The target is pyruvate kinase from Alkalihalophilus, possibly a single domain of it: MEKYTVDRIEDGQMAVLLKRDDEKISKDVSLDDLPKGISEGDILSIRFDEQGNIVQAKILKVEKEAALKKANDLLEKLRNKNKKS

The starting binder is an antibody Fv: VH: DVQLQESGPSLVKPSQTLSLTCSVTGDSVTSGGWSWIRKFPGNRLEYMGYVSSQGRILYNPSLKSRISITRDTSKNQYYLDLNSVTTEDTATYYCANRPLSYWGQGTLVTVSA VL: DIVLTQSPATLSVTPGNSVSLSCRASQSVSKSLHWYQQKSHESPRLLIKFTSKLQSGIPSRFSGSGSGTDFTLSINSVETEDFGMYFCQQSSQFPYTFGGGTKLEIK

The predicted pose of the binder on its target:
Amino acid sequence: MEKYTVDRIEDGQMAVLLKRDDEKISKDVSLDDLPKGISEGDILSIRFDEQGNIVQAKILKVEKEAALKKANDLLEKLRNKNKKS
Amino acid sequence: DVQLQESGPSLVKPSQTLSLTCSVTGDSVTSGGWSWIRKFPGNRLEYMGYVSSQGRILYNPSLKSRISITRDTSKNQYYLDLNSVTTEDTATYYCANRPLSYWGQGTLVTVSA
Amino acid sequence: DIVLTQSPATLSVTPGNSVSLSCRASQSVSKSLHWYQQKSHESPRLLIKFTSKLQSGIPSRFSGSGSGTDFTLSINSVETEDFGMYFCQQSSQFPYTFGGGTKLEIK
């Protein structure tokens, strides 16, 4: 199982995936091959067969929520620094 | 609708840097991925690289020592720099979105002494 | 790099007849194979994505099939505006690659 971020969804049919542990790996997949309810920014756990077909995929809601919180915490730090101490 | 427009010089001398601009309208340069592709004489297409919505850059390994892709969110533009060009870099250069559903009209760049 | 081999290099057809264009990959690209049309002095135009999904605005006479390593673009009842170059492209593995093209010309 490998983890991917959904970078973009195009025309409701195409998802651009970036591998989380090696961002030099990117692939396009059909939304028909992914769990329903996929949105941009979702984190997926995916298993591919030897031919590159998706044989298992699920949305990792806990990791998406954690990534969003981390980003928001960093933004709050930047705002508080700019407000002066 | 998304529209892309390439701009830059049409003639570049060998050993110089080829610099192109892609102007994006109808979408934000930060809301998706953006690509550079070129077409050589003889109809061979090469995917040069792209920048992701999060600013991640991916270069074709054949070009990685010479290519730079950057973006400017305030101008809604992204850029191609290709260093140390030779006559073999003569091609029509296209900007496109990441899944290649919207393309610019293309700009021919000739590398000649 | 995944090599895409298109055949034939040139295909001559009388308007009204149907044609099939072949794209073969050096290794499996699953279903991440897309087709583009490029007419003289124009940019490429996406026709088919993910083997068989017709892009919005493309006539239904275009269709795609295949999987893994062998793919086909079919044009049912070719019209005069269909002449030009056709390219396949894979996005299963970076760097993404294009086929060498098939020129569709009037017989």

Binder residues carry H: or L: for the heavy or light chain, numbered sequentially along each; target residues have no prefix. All structures here are models, and all binding outcomes are predicted rather than measured.

The site is largely an acidic surface of strands, bordered by loops and a helix. The heavy chain meets Asp7, Arg8, Glu10, Val16, Glu23 and Lys24. The light chain reaches Asp11, Gln13, the strand from Ser26 to Ser30, helical Asp32 and Asp33, and the loop from Gln51 to Asn53. Both chains converge on Met14 and Asp28.

## Trial 1: CDR-H2 and CDR-L1

What does H:Leu58→Lys/L:Leu33→Val do to the starting design? The variant is expected to be a much weaker binder. H:Leu58 lies against Lys24, where another lysine could be repelled. L:Leu33 has no consistent target contact but may support its loop. The complex cannot be modeled reliably, so either replacement could be responsible.

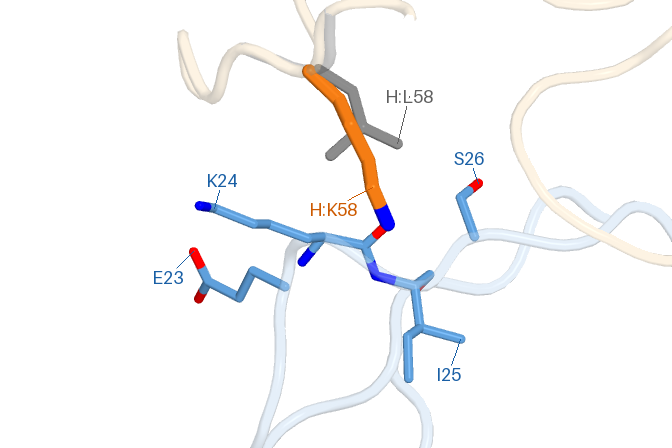
H:Leu58→Lys, overlaid on the earlier pose near Glu23 to Ser26, with the old side chain gray, the new one orange and target residues blue. These views use one predicted model apiece and draw its polar contacts as dashes; the text counts only contacts that most of the models share.

## Trial 2: CDR-L2 and CDR-L3

How does L:Gln55→Tyr/L:Ser92→Tyr fare? Predicted binding is about the same, and the starting design remains the working design. L:Tyr92 keeps the backbone hydrogen bond to Lys27 and adds one to the Gly52 backbone. L:Tyr55, however, loses glutamine's bond to Asp11, and the L:Lys31 salt bridge to Asp33 disappears. Gains and losses may cancel.

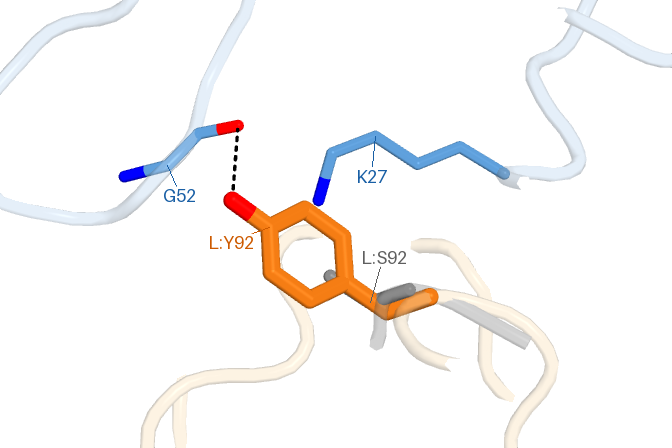
L:Ser92→Tyr beside Lys27 and Gly52.

## Trial 3: CDR-H2 and CDR-L2

What follows from H:Ser53→Arg/L:Lys53→Phe? A weaker binder is expected. H:Ser53 hydrogen-bonds to Asp7, and L:Lys53 forms a salt bridge with Asp32. Phenylalanine cannot keep that bridge, and arginine may be too long for serine's place, though no dependable pose confirms either explanation.

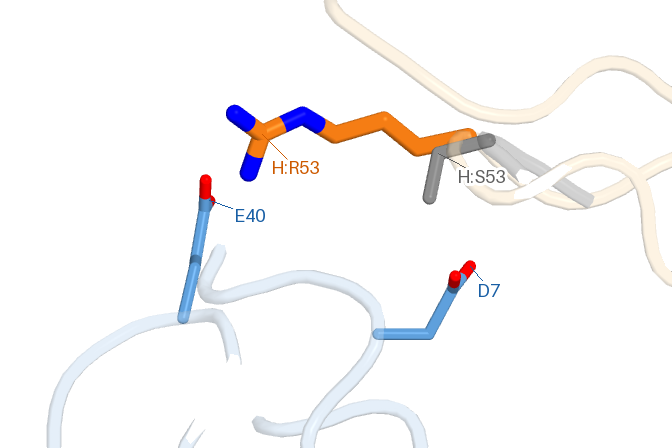
H:Ser53→Arg, overlaid on the earlier pose near Asp7 and Glu40.

## Trial 4: Two positions in CDR-H2

And H:Gln54→Glu/H:Leu58→Glu? This should be a much weaker binder, and its placement is uncertain. H:Gln54 grazes Thr5 and Asp7, so glutamate would put like charges together. Both charges have now fared badly at H:58, which may mean that leucine's nonpolar contact with Lys24 matters, although neither was tested alone.

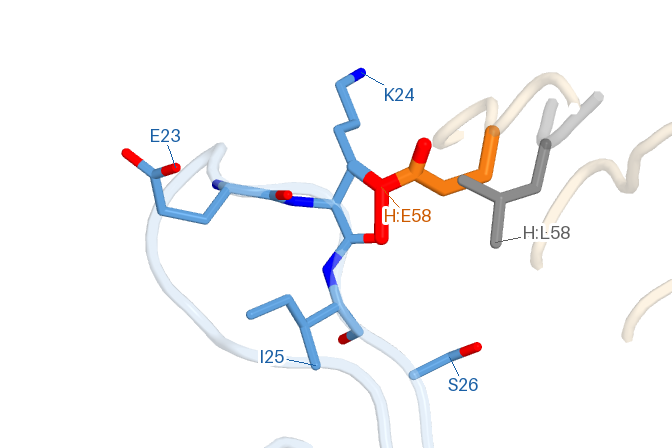
H:Leu58→Glu near Glu23, Lys24, Ile25 and Ser26.

## Trial 5: CDR-H2 and CDR-L3

What is the effect of H:Tyr50→Phe/L:Ser91→Asn? The pair is expected to bind more weakly. H:Tyr50 only brushes Leu18, whereas L:Ser91 holds Asp28 through both backbone and side chain. Asparagine may disturb that close fit, or the tyrosine hydroxyl may be missed; the model is too uncertain to say.

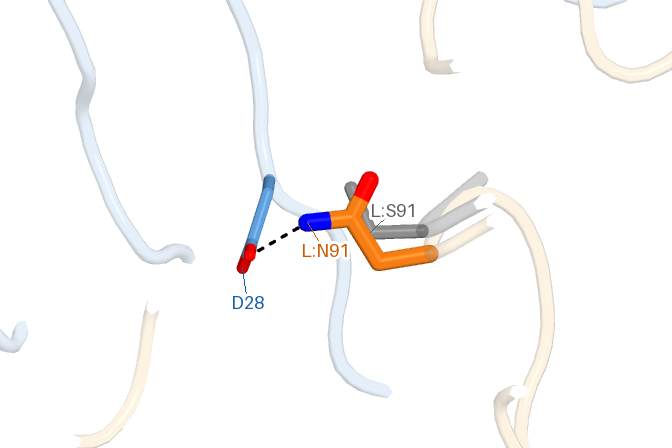
L:Ser91→Asn beside Asp28.

## Trial 6: CDR-H2 and CDR-L1

Where does H:Arg56→Lys/L:Ser32→Leu lead? The prediction is a much weaker binder, with no trustworthy pose. H:Arg56 rests against Glu23, and lysine preserves its charge. Leucine is the more drastic change, plausibly adding unwelcome bulk while removing the hydrogen bond from L:Ser32 to the Asp28 backbone.

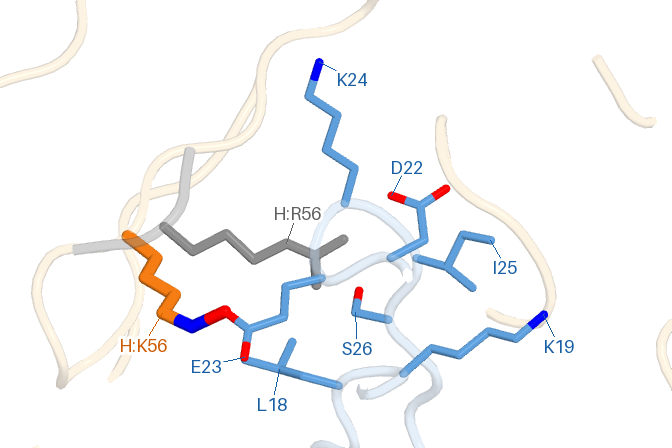
H:Arg56→Lys near Leu18, Glu23 and Ser26.

## Trial 7: CDR-H2

What does H:Gln54→Arg do alone? It is expected to be a stronger binder and becomes the working design. Like glutamine, arginine only skims Thr5 and Asp7, but neighboring H:Ser53 gains a hydrogen bond to the Asp7 backbone. Positive charge probably suits this acidic patch, consistent with the glutamate result in trial 4.

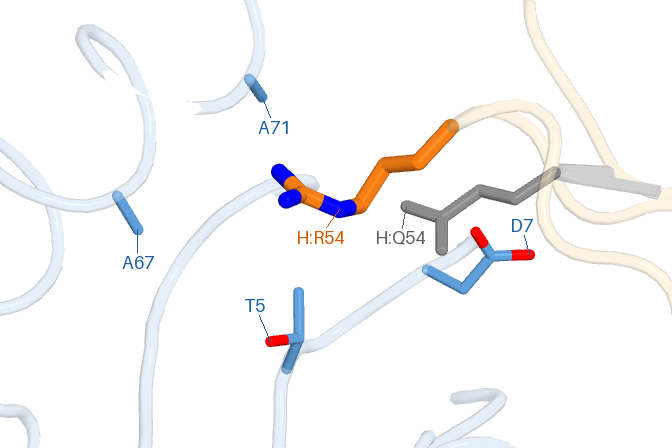
H:Gln54→Arg near Thr5, Asp7, Ala67 and Ala71.

## Trial 8: CDR-H1

How does H:Gly33→His compare with the new working design? It is expected to be a weaker binder. Glycine scarcely reaches Arg8, while histidine presses against Arg8 and Glu10. Meanwhile the H:Asp27 salt bridge to Arg8 is lost, as are hydrogen bonds from H:Tyr50 to Ser26 and H:Ser53 to the Asp7 backbone. The ring seems to displace useful contacts.

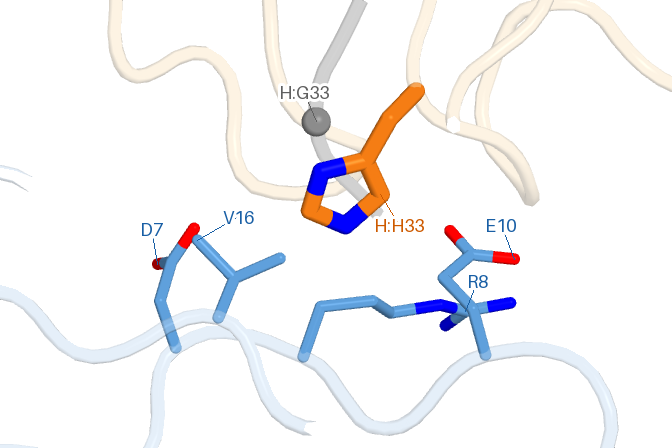
H:Gly33→His among Asp7, Arg8, Glu10 and Val16.

## Trial 9: CDR-H1 and CDR-L1

What comes of H:Ser31→Gly/L:Ser32→Asp? Much weaker binding is predicted, and the pose is unresolved. H:Ser31 binds Arg8 through its backbone, which glycine could still do, though with more flexibility. Aspartate at L:32 would bring negative charge beside Asp28, a plausible source of repulsion.

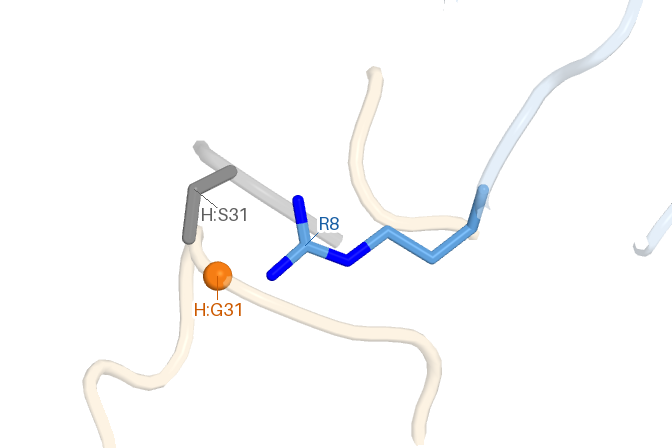
H:Ser31→Gly beside Arg8.

## Trial 10: CDR-L3

What about L:Ser92→Met? The variant is expected to be a weaker binder. In the working design, this serine is only marginally in contact with Ser26 and Lys27. Methionine lies along Lys27 and makes a backbone hydrogen bond to it. These apparent gains do not explain the result.

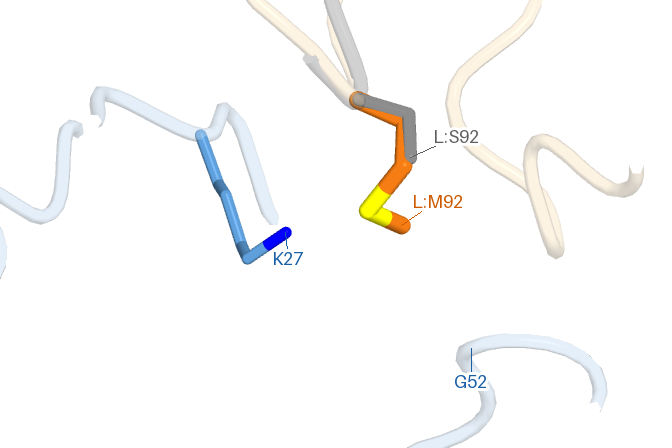
L:Ser92→Met beside Lys27 and Gly52.

## Trial 11: CDR-H3 and CDR-L3

What happens with H:Pro99→Ser/L:Ser92→Met? A stronger binder is expected, and both replacements enter the working design. H:Ser99 keeps proline's contact with Glu10 and Met14. It also supplies a backbone NH and a hydroxyl, which proline lacks, and hydrogen-bonds to Glu10 and Asp11. Elsewhere, H:Arg54 gains a salt bridge with Asp7, while H:Asp27 loses its bridge to Arg8.

L:Met92 meets Lys27 as in trial 10. Since it was unfavorable alone, the serine probably drives the gain.

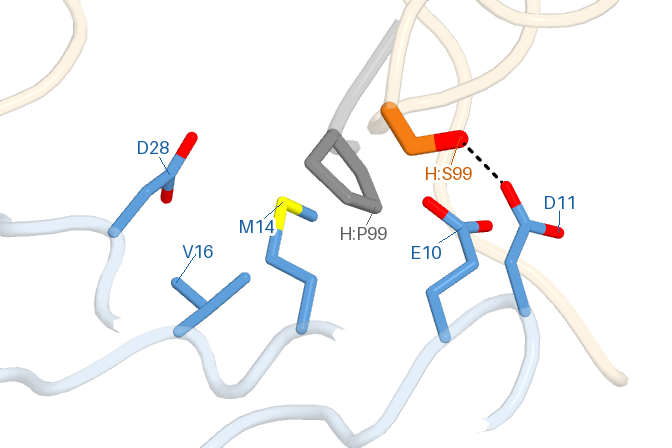
H:Pro99→Ser near Glu10, Asp11 and Met14.

## Trial 12: CDR-L2 and CDR-L3

How does L:Gln55→Met/L:Tyr96→Lys perform? It is expected to be a much weaker binder. Methionine loses the hydrogen bond that L:Gln55 now makes to Gln13. Lysine trades tyrosine's bonds to Ser26 for a salt bridge with Asp28, and H:Ser99 lets go of Asp11. Because H:Arg98 already pairs with Asp28, a further positive charge may be crowded there.

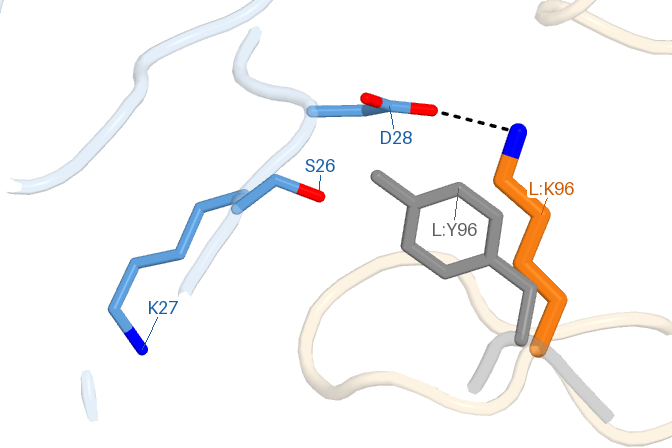
L:Tyr96→Lys beside Ser26, Lys27 and Asp28.

## Trial 13: CDR-H2 and CDR-L3

What results from H:Arg56→Phe/L:Ser91→Thr? This pair is expected to bind more strongly, and both are carried forward. Phenylalanine gives up arginine's hydrogen bond to the Glu23 backbone but still covers Leu18 and Glu23, where a nonpolar ring may fit better. Threonine retains a hydroxyl and serine's contacts with Asp28. H:Asn97 also gains a bond to Glu10. Neither replacement can be credited separately.

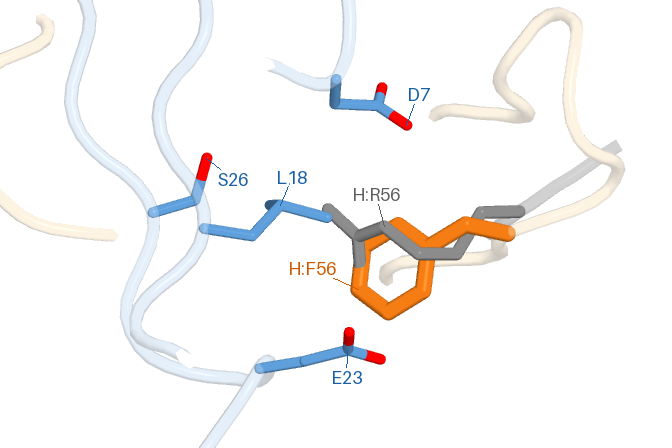
H:Arg56→Phe near Asp7, Leu18, Glu23 and Ser26.

## Trial 14: CDR-H2 and CDR-L1

What is the outcome of H:Arg54→Tyr/L:Ser30→Gln? A much weaker binder is expected, with no reliable arrangement of the complex. Tyrosine cannot reproduce arginine's salt bridge with Asp7. L:Ser30 sits against Gly52 and hydrogen-bonds to Asn53, so the longer glutamine may overshoot. Either could contribute.

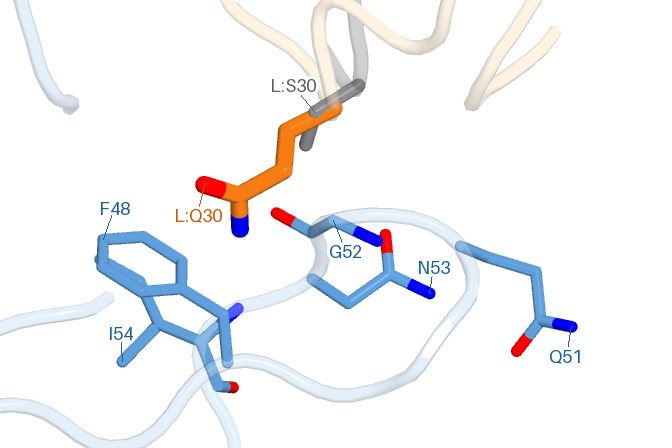
L:Ser30→Gln near Gln51, Gly52 and Asn53.

## Trial 15: CDR-H2

How does H:Ser52→Tyr turn out? On its own it is expected to make a much weaker binder. Serine's hydrogen bond to Asp7 gives way to a ring lying against Asp7 and Arg8. H:Tyr50 loses its bond to Asp7, and H:Ser31 its backbone bond to Arg8. Tyrosine appears too bulky for this polar network, despite a new salt bridge between H:Arg98 and Glu10.

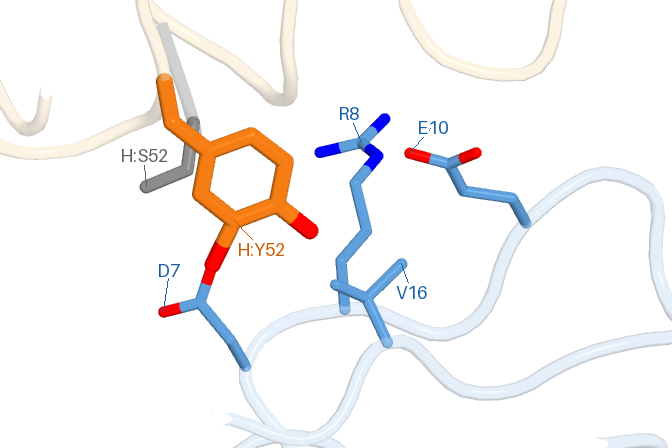
H:Ser52→Tyr among Asp7, Arg8, Glu10 and Val16.

## Trial 16: CDR-H1 and CDR-L2

What does H:Gly33→His/L:Gln55→Met yield? The variant should be a weaker binder. Histidine contacts Arg8 and hydrogen-bonds to Asp7, but H:Ser52 loses its own bond to Asp7 and H:Arg54 sits less closely against it. Methionine again forfeits the bond to Gln13. The new contacts apparently fail to cover these losses.

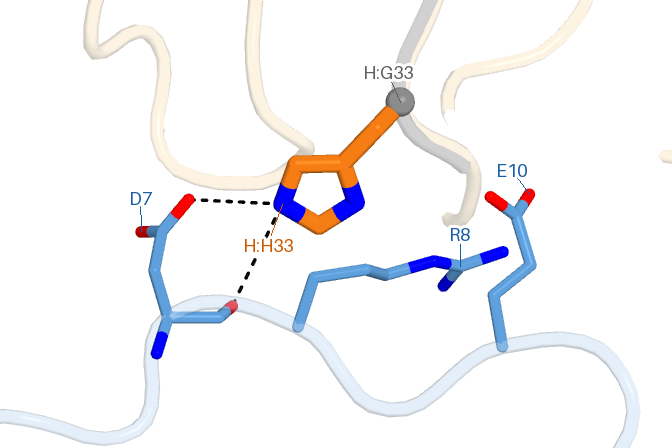
H:Gly33→His near Asp7, Arg8 and Glu10.

## Trial 17: CDR-H3 and CDR-L1

And H:Ser101→Asp/L:Ser32→Gly? The expectation is a much weaker binder, whose pose is uncertain. H:Ser101 hydrogen-bonds to Asp11, which would probably repel aspartate. Glycine removes the L:Ser32 hydroxyl near the Asp28 backbone. Leucine, aspartate and glycine at L:32 all lack that group and all accompany large predicted losses, though always with a second replacement.

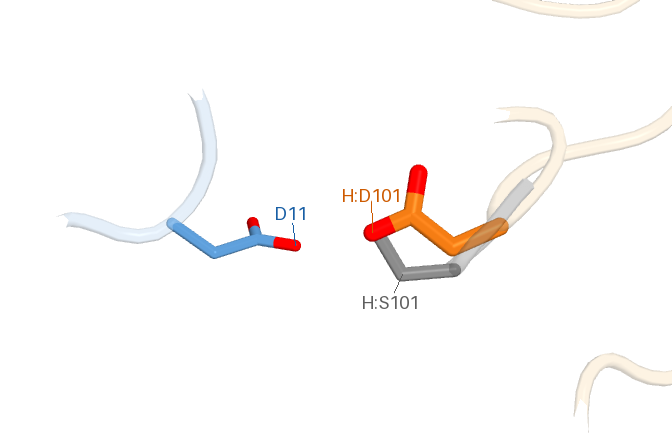
H:Ser101→Asp beside Asp11.

## Trial 18: CDR-H1 and CDR-L3

What does H:Gly33→His/L:Tyr96→Ser do? It is expected to be a stronger binder, and both replacements are kept. Histidine settles against Asp7 and Arg8, while L:Ser96 gives up tyrosine's contact with Ser26. H:Arg54 gains a salt bridge to Glu23, but H:Tyr50 and H:Ser52 lose their bonds to Asp7.

Histidine came with weaker predictions in trials 8 and 16, so its context seems to matter. Shrinking L:96 may give it room, or may help independently; the contacts do not settle this.

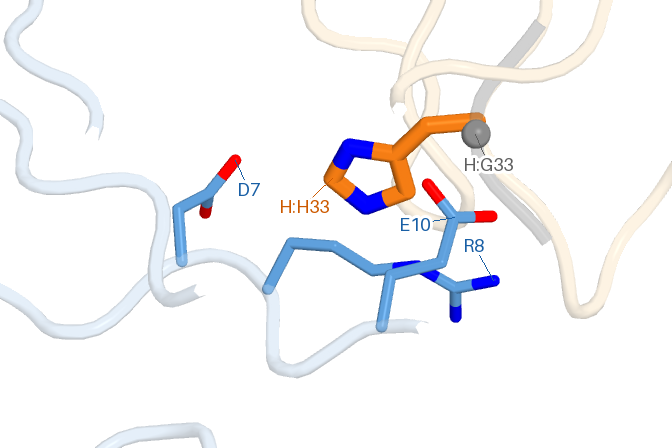
H:Gly33→His shown with Asp7, Arg8 and Glu10.

## The resulting design

The best design overall comes from trial 18: VH: DVQLQESGPSLVKPSQTLSLTCSVTGDSVTSGHWSWIRKFPGNRLEYMGYVSSRGFILYNPSLKSRISITRDTSKNQYYLDLNSVTTEDTATYYCANRSLSYWGQGTLVTVSA VL: DIVLTQSPATLSVTPGNSVSLSCRASQSVSKSLHWYQQKSHESPRLLIKFTSKLQSGIPSRFSGSGSGTDFTLSINSVETEDFGMYFCQQTMQFPSTFGGGTKLEIK

It carries H:Gly33→His/H:Gln54→Arg/H:Arg56→Phe/H:Pro99→Ser and L:Ser91→Thr/L:Ser92→Met/L:Tyr96→Ser. Its interface is modeled with confidence, and it is expected to be a much stronger binder than the starting design.

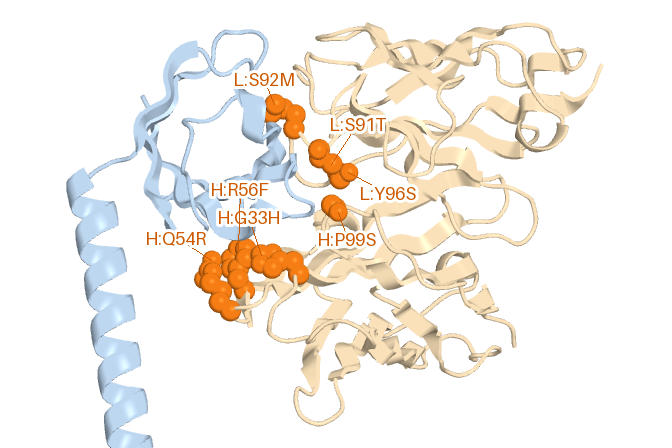
The whole final complex, with the target pale blue, the binder pale orange and side chains that differ from the start as orange spheres.

## What this target wants

The predictions favor positive charges matched to particular acidic residues: H:Arg54 with Asp7 and Glu23, H:Arg98 with Asp28, L:Lys31 with Asp33 and L:Lys53 with Asp32. Among these, only H:Arg54 was tested alone.

Close to the target, they favor small polar residues. H:Ser99 and H:Ser101 serve Glu10 and Asp11, L:Ser32 and L:Thr91 hold Asp28, and L:Ser30 meets Asn53. L:Gln55 adds a longer polar link to Gln13. Nonpolar side chains fit around these bonds, with H:Phe56 over Leu18, H:Leu58 against Lys24 and L:Phe50 across Met14 and Val29. Histidine at H:33 is favored only alongside serine at L:96.

The predictions argue against a large ring at H:52. On the less direct evidence of paired replacements, they also disfavor acidic residues at H:54, H:101 and L:32, either charge at H:58, lysine at L:96 and loss of the L:32 hydroxyl. A new contact is best judged together with the contacts it displaces.